Side-chain swaps in an antibody Fv against a Providencia tetratricopeptide repeat protein

The target was a tetratricopeptide repeat protein from Providencia, possibly a single domain of it.

Target sequence: MAQFYLAEMYFEGKGVSKNYSRAIEWYIKSANQGYADAQLELGYLYYYGDVIKQDKDKASELFKKACLNGIEDYDELCAEWR

Starting Fv, numbered sequentially along each chain: VH: QVQLQESGAEVMKPGASVKISCKATGYNITSSPIEWVKQRPGHGLEWIGEIIPANGDTYYNEKFKGKATFTADTSSNTAYMQLSSLTSEDSAVYYCARKLRGVLYWGQGTTLTVSS VL: DIELTQSPATLSVTPGDSVSLSCRASQSIVYKLHWYQQKSHESPRLLIKYASFLASGIPSRFSGSGSGTDFTLSINSVETEDFGMYFCQQSDLFTTTFGGGTKLEIK

The two are predicted to dock like this:
């Protein structure tokens, strides 16, 4: 949770200078601890490829992890694993 | 069944204060921010601000500082917005919404009519 | 502050037409743009989250596209229940911004 909040701050430049690389480092740390919101956000980052190289297989893997860790309000995304 | 239920419609006189409630069911309000939004005909959706019920932190649109005050009662799973010194410009529909990962999930709205 | 500009303000169509609604952000919001429908006397209803991901229960005739600053909501073959207001929205950690809306009305 704290790592996810820190990632969001770097991603948006709130209280710190905007820094996508640092944001991604903190998202990864949070996702590796099983935090579903971080797994989802990393999934979007890999899905769109705006600030990291697009990798839709990685995105799908991260979306699956988020679903298995109980992400809310993504029933359409999570249908095949629930 | 995540749901936000707002208090009923209000008719108020200028100069009064009103407190609108937003009761959450199906989840704990400490898990995400509650947003407050004003809608008048012809003015679209105006963000009033948000409260983080977990710690009570509030963030207000500058336009509404001094007009709106947010509180939350975690034991009743309910957020509140108080509007002070009402004028006819405060007549609007007021929404609360859960902000979950940046996405809004809306209550049904509370209509406020301020008339002399 | 991020501004969201929707165009057109009003779009008059006949049921069966296909339409596109535009939302432009004043600076990049990457993919973090969400779309809502609001019918008369109702609260906003989530249509699309994160630019292109359809919300639960939303018909497949709705779709979203775009990233960065330019976003589009598309409705393939408008149905009579689709008439109403459409808003785009973004949030950061502490603030939320709405577009001015597009009214979809029957011609």
């Amino acid at each position: 949770m704290a790592q996810f909040y820190l990632a969001e701050m770097y991603f948006e430049g709130k209280g710190v200078s905007k820094n996508y690389s640092r944001a991604i480092e903190w998202y990864i740390k949070s996702a590796n601890q099983g935090y579903a919101d971080a797994q989802l956000e990393l999934g979007y980052l890999y899905y769109y490829g705006d600030v990291i190289k697009q990798d839709k297989d990685k995105a799908s893997e991260l979306f699956k992890k988020a679903c298995l860790n109980g992400i809310e309000d993504y029933d359409e995304l999570c249908a095949e694993w629930r | 069944q995540v749901q936000l239920q707002e208090s009923g419609a209000e008719v108020m006189k200028p100069g009064a204060s009103v407190k609108i409630s937003c009761k959450a069911t199906g989840y704990n309000i400490t898990s995400s921010p509650i947003e407050w939004v004003k809608q008048r005909p012809g003015h679209g959706l105006e963000w009033i601000g948000e409260i983080i019920p977990a710690n009570g932190d509030t963030y207000y649109n500058e336009k509404f500082k001094g007009k709106a005050t947010f509180t939350a009662d975690t034991s009743s799973n309910t957020a509140y917005m108080q509007l002070s010194s009402l004028t006819s410009e405060d007549s609007a529909v007021y929404y609360c919404a859960r902000k979950l990962r940046g996405v809004l999930y809306w209550g049904q709205g509370t209509t406020l009519t301020v008339s002399s | 502050d991020i501004e969201l500009t929707q165009s057109p303000a009003t779009l008059s169509v006949t049921p069966g037409d296909s339409v596109s609604l535009s939302c432009r952000a004043s600076q990049s919001i990457v993919y973090k743009l969400h779309w809502y429908q609001q019918k008369s006397h109702e609260s906003p209803r989530l249509l699309i989250k994160y630019a292109s991901f359809l919300a639960s229960g939303i018909p497949s005739r709705f779709s979203g596209s775009g990233s960065g600053t330019d976003f589009t909501l598309s409705i393939n073959s408008v149905e009579t229940e689709d008439f109403g207001m459409y808003f785009c929205q973004q949030s950061d950690l502490f603030t939320t911004t709405f577009g001015g809306g597009t009214k979809l009305e029957i011609k």

Nothing here was tested in the lab; all structures and outcomes are model predictions.

Consider the first mutant, heavy-chain L to F at position 100 with light-chain K to R at position 49, which was predicted to leave binding about the same. In CDR-H3, F100 kept leucine's contact with target D73 but lost E72. In the framework, R49 still lay against target Y74 but dropped lysine's hydrogen bond to the D73 backbone. Heavy-chain R98, R101 and Y105 also lost contacts with E72 or D73, so this acidic loop seemed to tolerate a looser hold. The starting design remained the template.

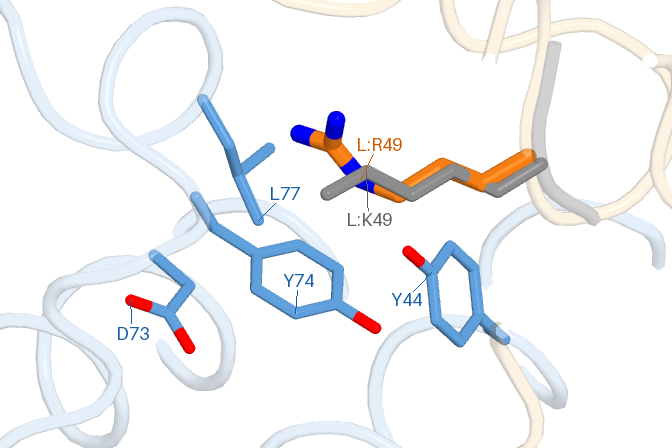
Light-chain K to R at position 49 near target Y44, D73 and Y74, with the old side chain gray, the new one orange and target residues blue. Throughout, dashed lines are the polar contacts of just the one model drawn; only those that persist from model to model count as bonds in the text.

Following heavy-chain R to N at position 101, the target was predicted to be bound better than by the template. This CDR-H3 arginine had formed a salt bridge with target D37, touched L40 and I71, and hydrogen-bonded to the E72 backbone. Asparagine kept just a hydrogen bond to D37 and contact with L40. A short, neutral side chain may have been cheaper to desolvate and hold still here. This mutant became the template.

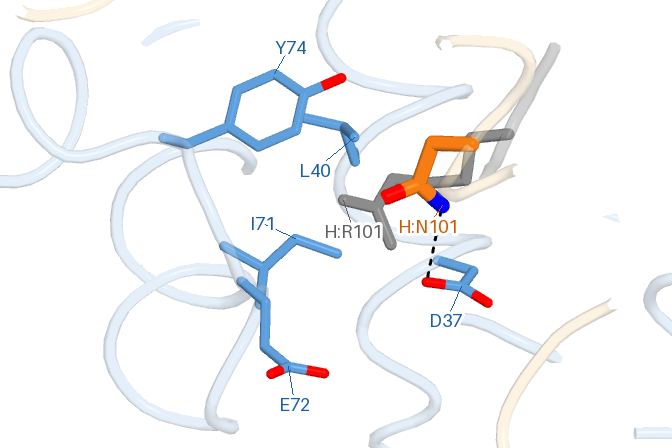
Heavy-chain R to N at position 101, with target D37, L40, I71 and E72.

The light-chain pair K to R at position 32 and F to Y at position 94 boosted predicted affinity. In CDR-L1, K32 had paired with target E8 and E41 and rested against F11. Arginine kept all that, adding a salt bridge to E12 and a hydrogen bond to Y27, as its broad guanidinium group is well suited to do. In CDR-L3, Y94 touched target K14 just as phenylalanine had. Arginine looked the likelier cause, though it was not tested alone. Both swaps joined the template.

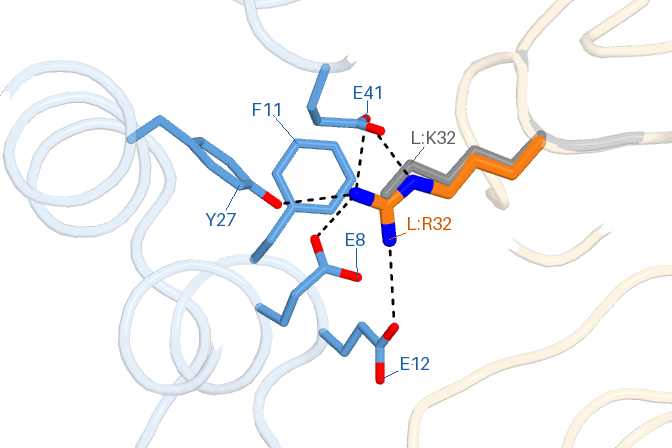
Light-chain K to R at position 32, with target E8, F11, E12, Y27 and E41.

Relative to the template, light-chain F to N at position 53 made the predicted interaction much weaker. This CDR-L2 ring had nestled among target Y44, Y47, Y48 and F63, an aromatic patch on the helices. Asparagine offered only a hydrogen bond to Y44, apparently a poor trade for that nonpolar surface. Light-chain S52 also lost its backbone hydrogen bond to target Y48, and Y94 left K14. The swap was dropped.

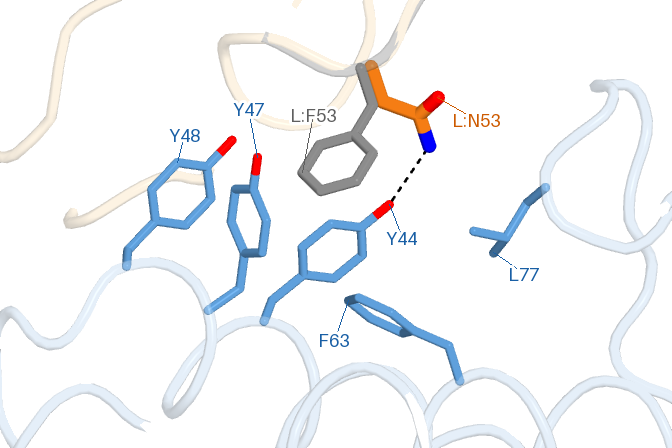
Light-chain F to N at position 53, with target Y44, Y47, Y48 and F63.

Now take light-chain F to G at position 53, which also worsened modelled binding greatly. Glycine made no lasting contact with the aromatic patch, and a new hydrogen bond from light-chain Y31 to the target's E41 backbone did not compensate. Together with the asparagine result, this suggested that losing the ring itself was the problem. The template kept F53.

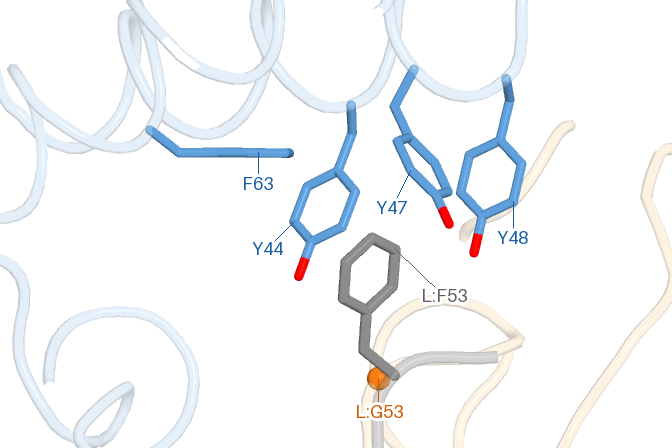
Light-chain F to G at position 53, with target Y44, Y47, Y48 and F63.

After light-chain D to E at position 92, the target was expected to be held about as well as before. Either acid in this CDR-L3 position formed a salt bridge with target K14 while sitting close to the like charge of E12, so the extra length changed neither attraction nor repulsion in any obvious way. Light-chain L93 and Y94 slipped off K14 at no clear cost. The template kept D92.

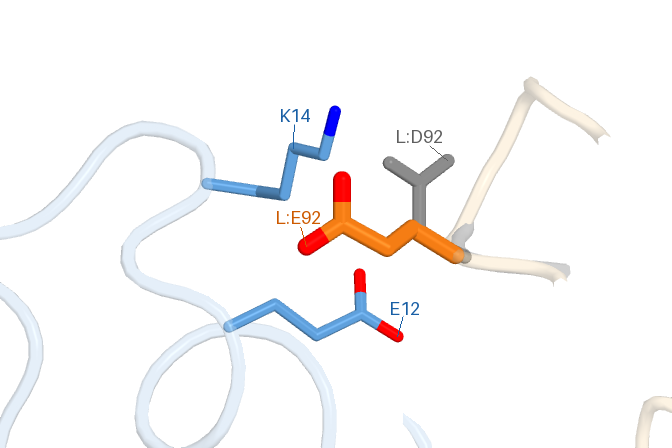
Light-chain D to E at position 92, with target E12 and K14.

Combining heavy-chain S to N at position 31 with light-chain K to N at position 49 and Y to R at position 94 badly compromised predicted affinity. Position 31, in CDR-H1, lost a faint contact with target E72, and position 49 went from grazing D73 to grazing Y44. R94 lost tyrosine's contact with target K14, perhaps through charge repulsion, while light-chain S56 gained contact with E76. No swap could be blamed individually, and none was kept.

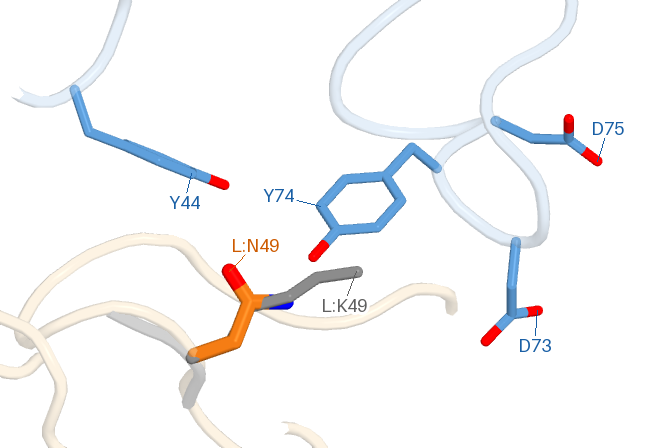
Light-chain K to N at position 49, with target Y44, D73, Y74 and D75.

Against the same template, heavy-chain N to W at position 101 plus light-chain S to L at position 52 made the computed interaction far weaker. Tryptophan still hydrogen-bonded to target D37 and touched L40 and now I71, though heavy-chain L100 lost E72. In CDR-L2, S52 had hydrogen-bonded to target Y48 through both backbone and side chain, whereas leucine merely leaned on it. Bulk at 101, the lost hydrogen bonds, or both could have been responsible. Both swaps were discarded.

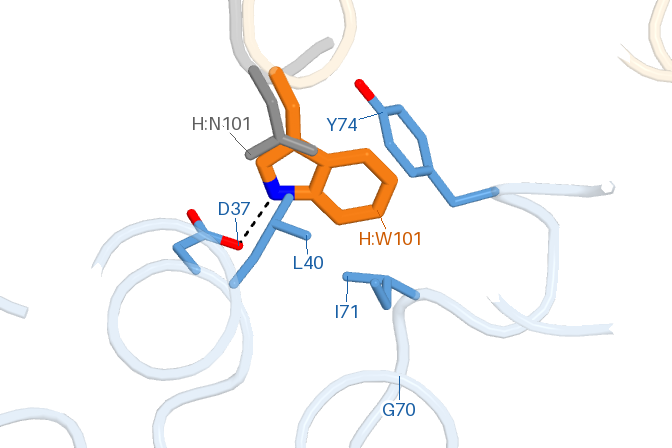
Heavy-chain N to W at position 101, with target D37, L40, I71 and Y74.

Consider light-chain S to I at position 91, which lowered predicted binding. Both residues only brushed target E12, but neighboring light-chain L93 lost its packing against that glutamate. The larger, branched side chain may have nudged CDR-L3 out of place. Serine stayed.

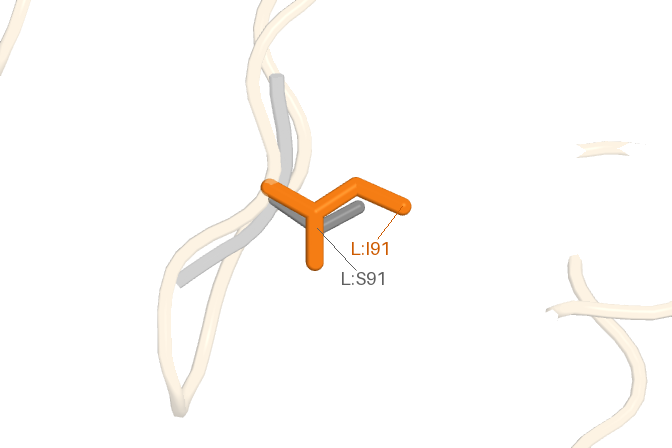
Light-chain S to I at position 91, with no target residue close enough to be drawn.

Following light-chain Y to M at position 50 and L to R at position 93, the target was predicted to be bound about as well as by the template. M50, in CDR-L2, preserved the contact with target Y44 and the backbone hydrogen bond to Y48. L93 had spread across target Y5, E8, M9, E12 and K14; arginine retained only Y5 and the backbone hydrogen bond to E12. Backbone bonds need no particular side chain, which may explain the tolerance. Neither swap was adopted.

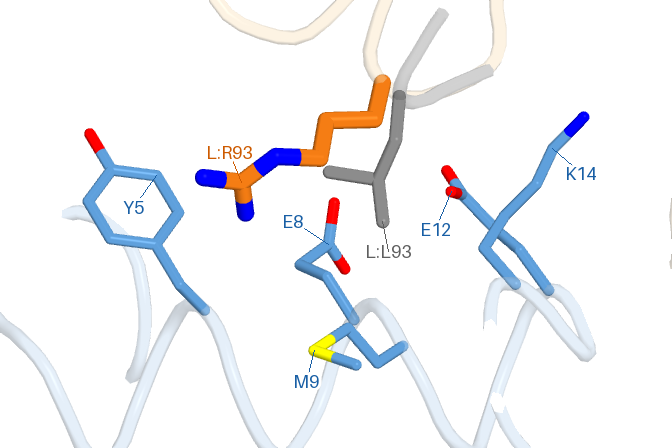
Light-chain L to R at position 93, with target Y5, E8, M9, E12 and K14.

The light-chain swap of S to L at position 56 spared predicted affinity. At this edge of CDR-L2, serine had skimmed target E76 and leucine skimmed D75 instead. An acidic rim presumably offered little for a hydrophobic side chain to bury. The template was unchanged.

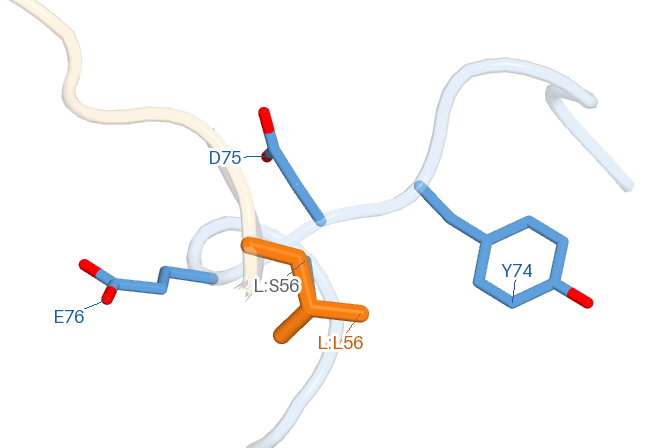
Light-chain S to L at position 56, with target Y74, D75 and E76.

Relative to the template, heavy-chain V to I at position 103, with light-chain L to I at position 33 and T to S at position 95, made the predicted interaction stronger. None of the old residues had steadily touched the target, and of the new ones only I103, in CDR-H3, just reached target Y74. Elsewhere, light-chain K49 gained a salt bridge to target E76 and S56 settled against it, while Y94 lost K14. The benefit was probably indirect, through loop positioning, and could not be assigned to one swap. All three entered the template.

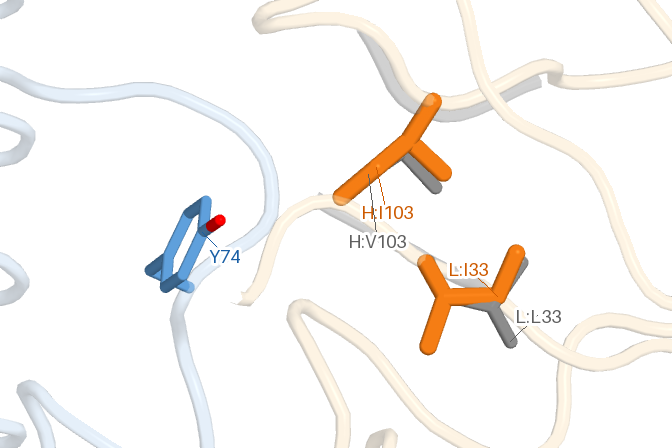
Heavy-chain V to I at position 103 and light-chain L to I at position 33, with target Y74.

Take next heavy-chain I back to V at position 103, with light-chain Y to F at position 31 and S to H at position 56, which worsened modelled binding. In CDR-L1, F31 still lay against target Y44, L45 and Y48 but lacked the hydroxyl that had hydrogen-bonded to E41. H56 touched target D75 and hydrogen-bonded to E76, yet light-chain K49 lost its salt bridge there, and V103 no longer reached Y74. Any of these changes might have contributed, and the mutant was set aside.

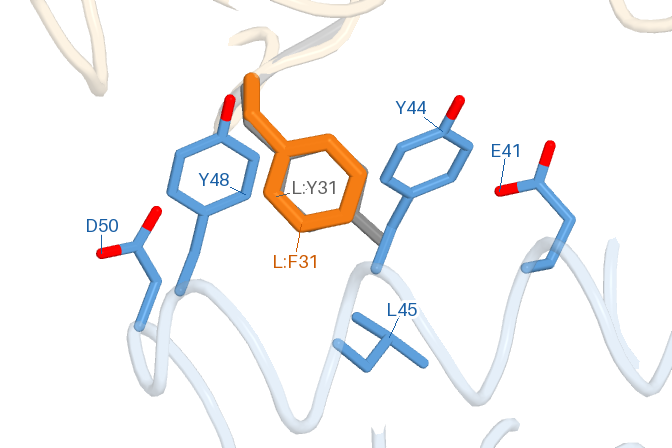
Light-chain Y to F at position 31, with target E41, Y44, L45 and Y48.

With light-chain V to I at position 30, the target was expected to be bound far worse than by the template. Both residues in this CDR-L1 position touched target F11, Y20 and D50, and the only contact lost was between light-chain S56 and target E76. The contacts did not explain so large a drop, though the site may have been too snug for an extra carbon. Valine stayed.

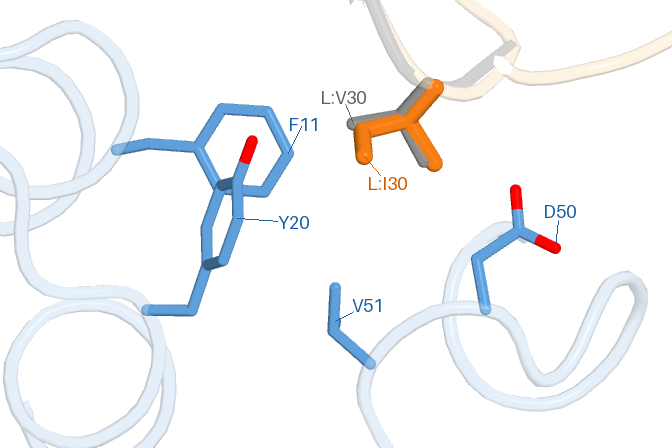
Light-chain V to I at position 30, with target F11, Y20 and D50.

Changing heavy-chain N back to R at position 101 compromised predicted affinity. Arginine regained its salt bridge to target D37 and its hydrogen bond to the E72 backbone, and touched L40, I71 and Y74, while light-chain S56 lost E76. Asparagine had now outperformed arginine in two backgrounds despite touching less, supporting the idea that a compact side chain suited this spot. The template kept N101.

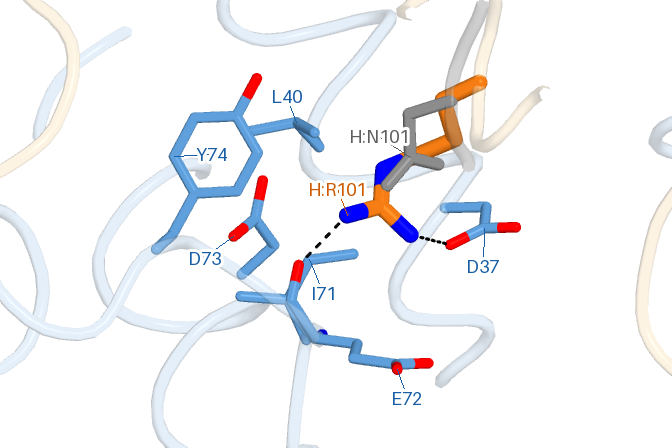
Heavy-chain N to R at position 101, with target D37, L40, I71, E72 and Y74.

Compared with the template, the light-chain swaps R to Y at position 32, F to L at position 53 and L to V at position 93 made the predicted interaction much weaker. The model could not place this mutant on the target reliably, so its contacts could not be read. It had given up the charge facing target E8, E12 and E41 and the ring in the aromatic patch, and shortened the residue beside Y5 and M9. The individual costs were unknown, and nothing was kept.

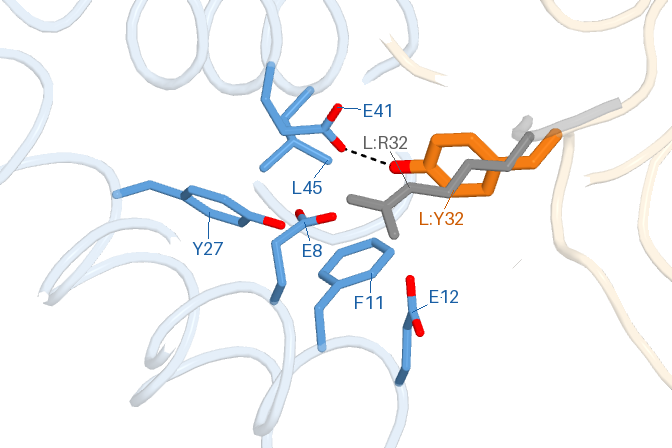
Light-chain R to Y at position 32, with target E8, F11, E12, Y27 and E41.

Consider heavy-chain L to Q at position 100 with light-chain K to V at position 49, which reduced predicted binding. Glutamine left target E72 and only grazed D37. K49 had hydrogen-bonded to the target's D73 backbone, touched Y74 and paired with E76, whereas valine just touched D75. Light-chain V30 also lost target Y20. Removing a positive charge beside this acidic stretch was a plausible cause, though not an isolated one. The template stood.

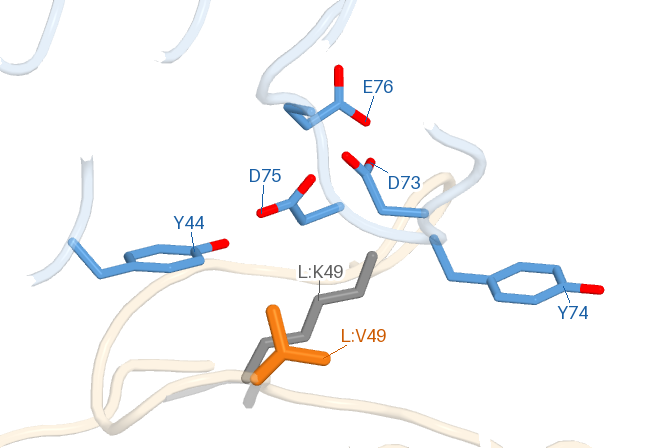
Light-chain K to V at position 49, with target D73, Y74, D75 and E76.

The best design overall carried heavy-chain N101 and I103 and light-chain R32, I33, Y94 and S95. It was predicted to bind far better than the start, with a confidently modelled interface.

Final sequence: VH: QVQLQESGAEVMKPGASVKISCKATGYNITSSPIEWVKQRPGHGLEWIGEIIPANGDTYYNEKFKGKATFTADTSSNTAYMQLSSLTSEDSAVYYCARKLNGILYWGQGTTLTVSS VL: DIELTQSPATLSVTPGDSVSLSCRASQSIVYRIHWYQQKSHESPRLLIKYASFLASGIPSRFSGSGSGTDFTLSINSVETEDFGMYFCQQSDLYSTTFGGGTKLEIK

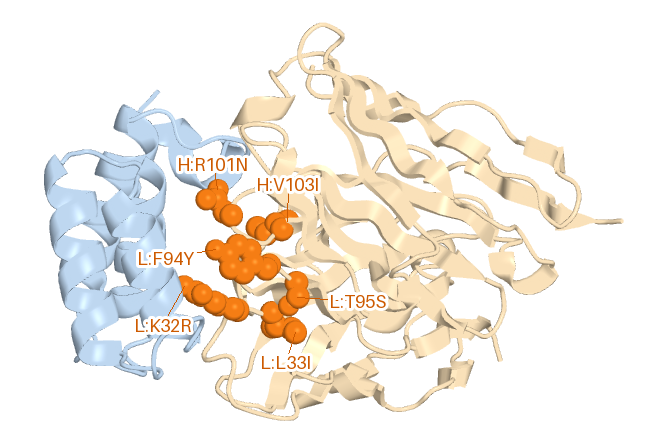
The whole final complex, with the target pale blue, the binder pale orange and the side chains that differ from the start as orange spheres.

For this target, the predictions favored an interface carried mainly by the light chain. The clearest need was an aromatic ring at light-chain 53 against target Y44, Y47, Y48 and F63, along with valine at light-chain 30 beside F11, Y20 and D50. With less certainty, because the swaps came in groups, they favored light-chain R32 among target E8, E12 and E41, a hydroxyl-bearing ring at light-chain 31 for E41, serine at light-chain 52 for Y48, and a positive charge at light-chain 49 near D73 and E76. On the heavy chain, they preferred a compact hydrogen-bonding residue at 101, facing target D37.

Light-chain 50, 56, 92 and 93 tolerated some change. The predictions argued against stripping the ring from light-chain 53, enlarging light-chain 30 or 91, and putting arginine at heavy-chain 101, where extra contacts did not translate into better computed binding.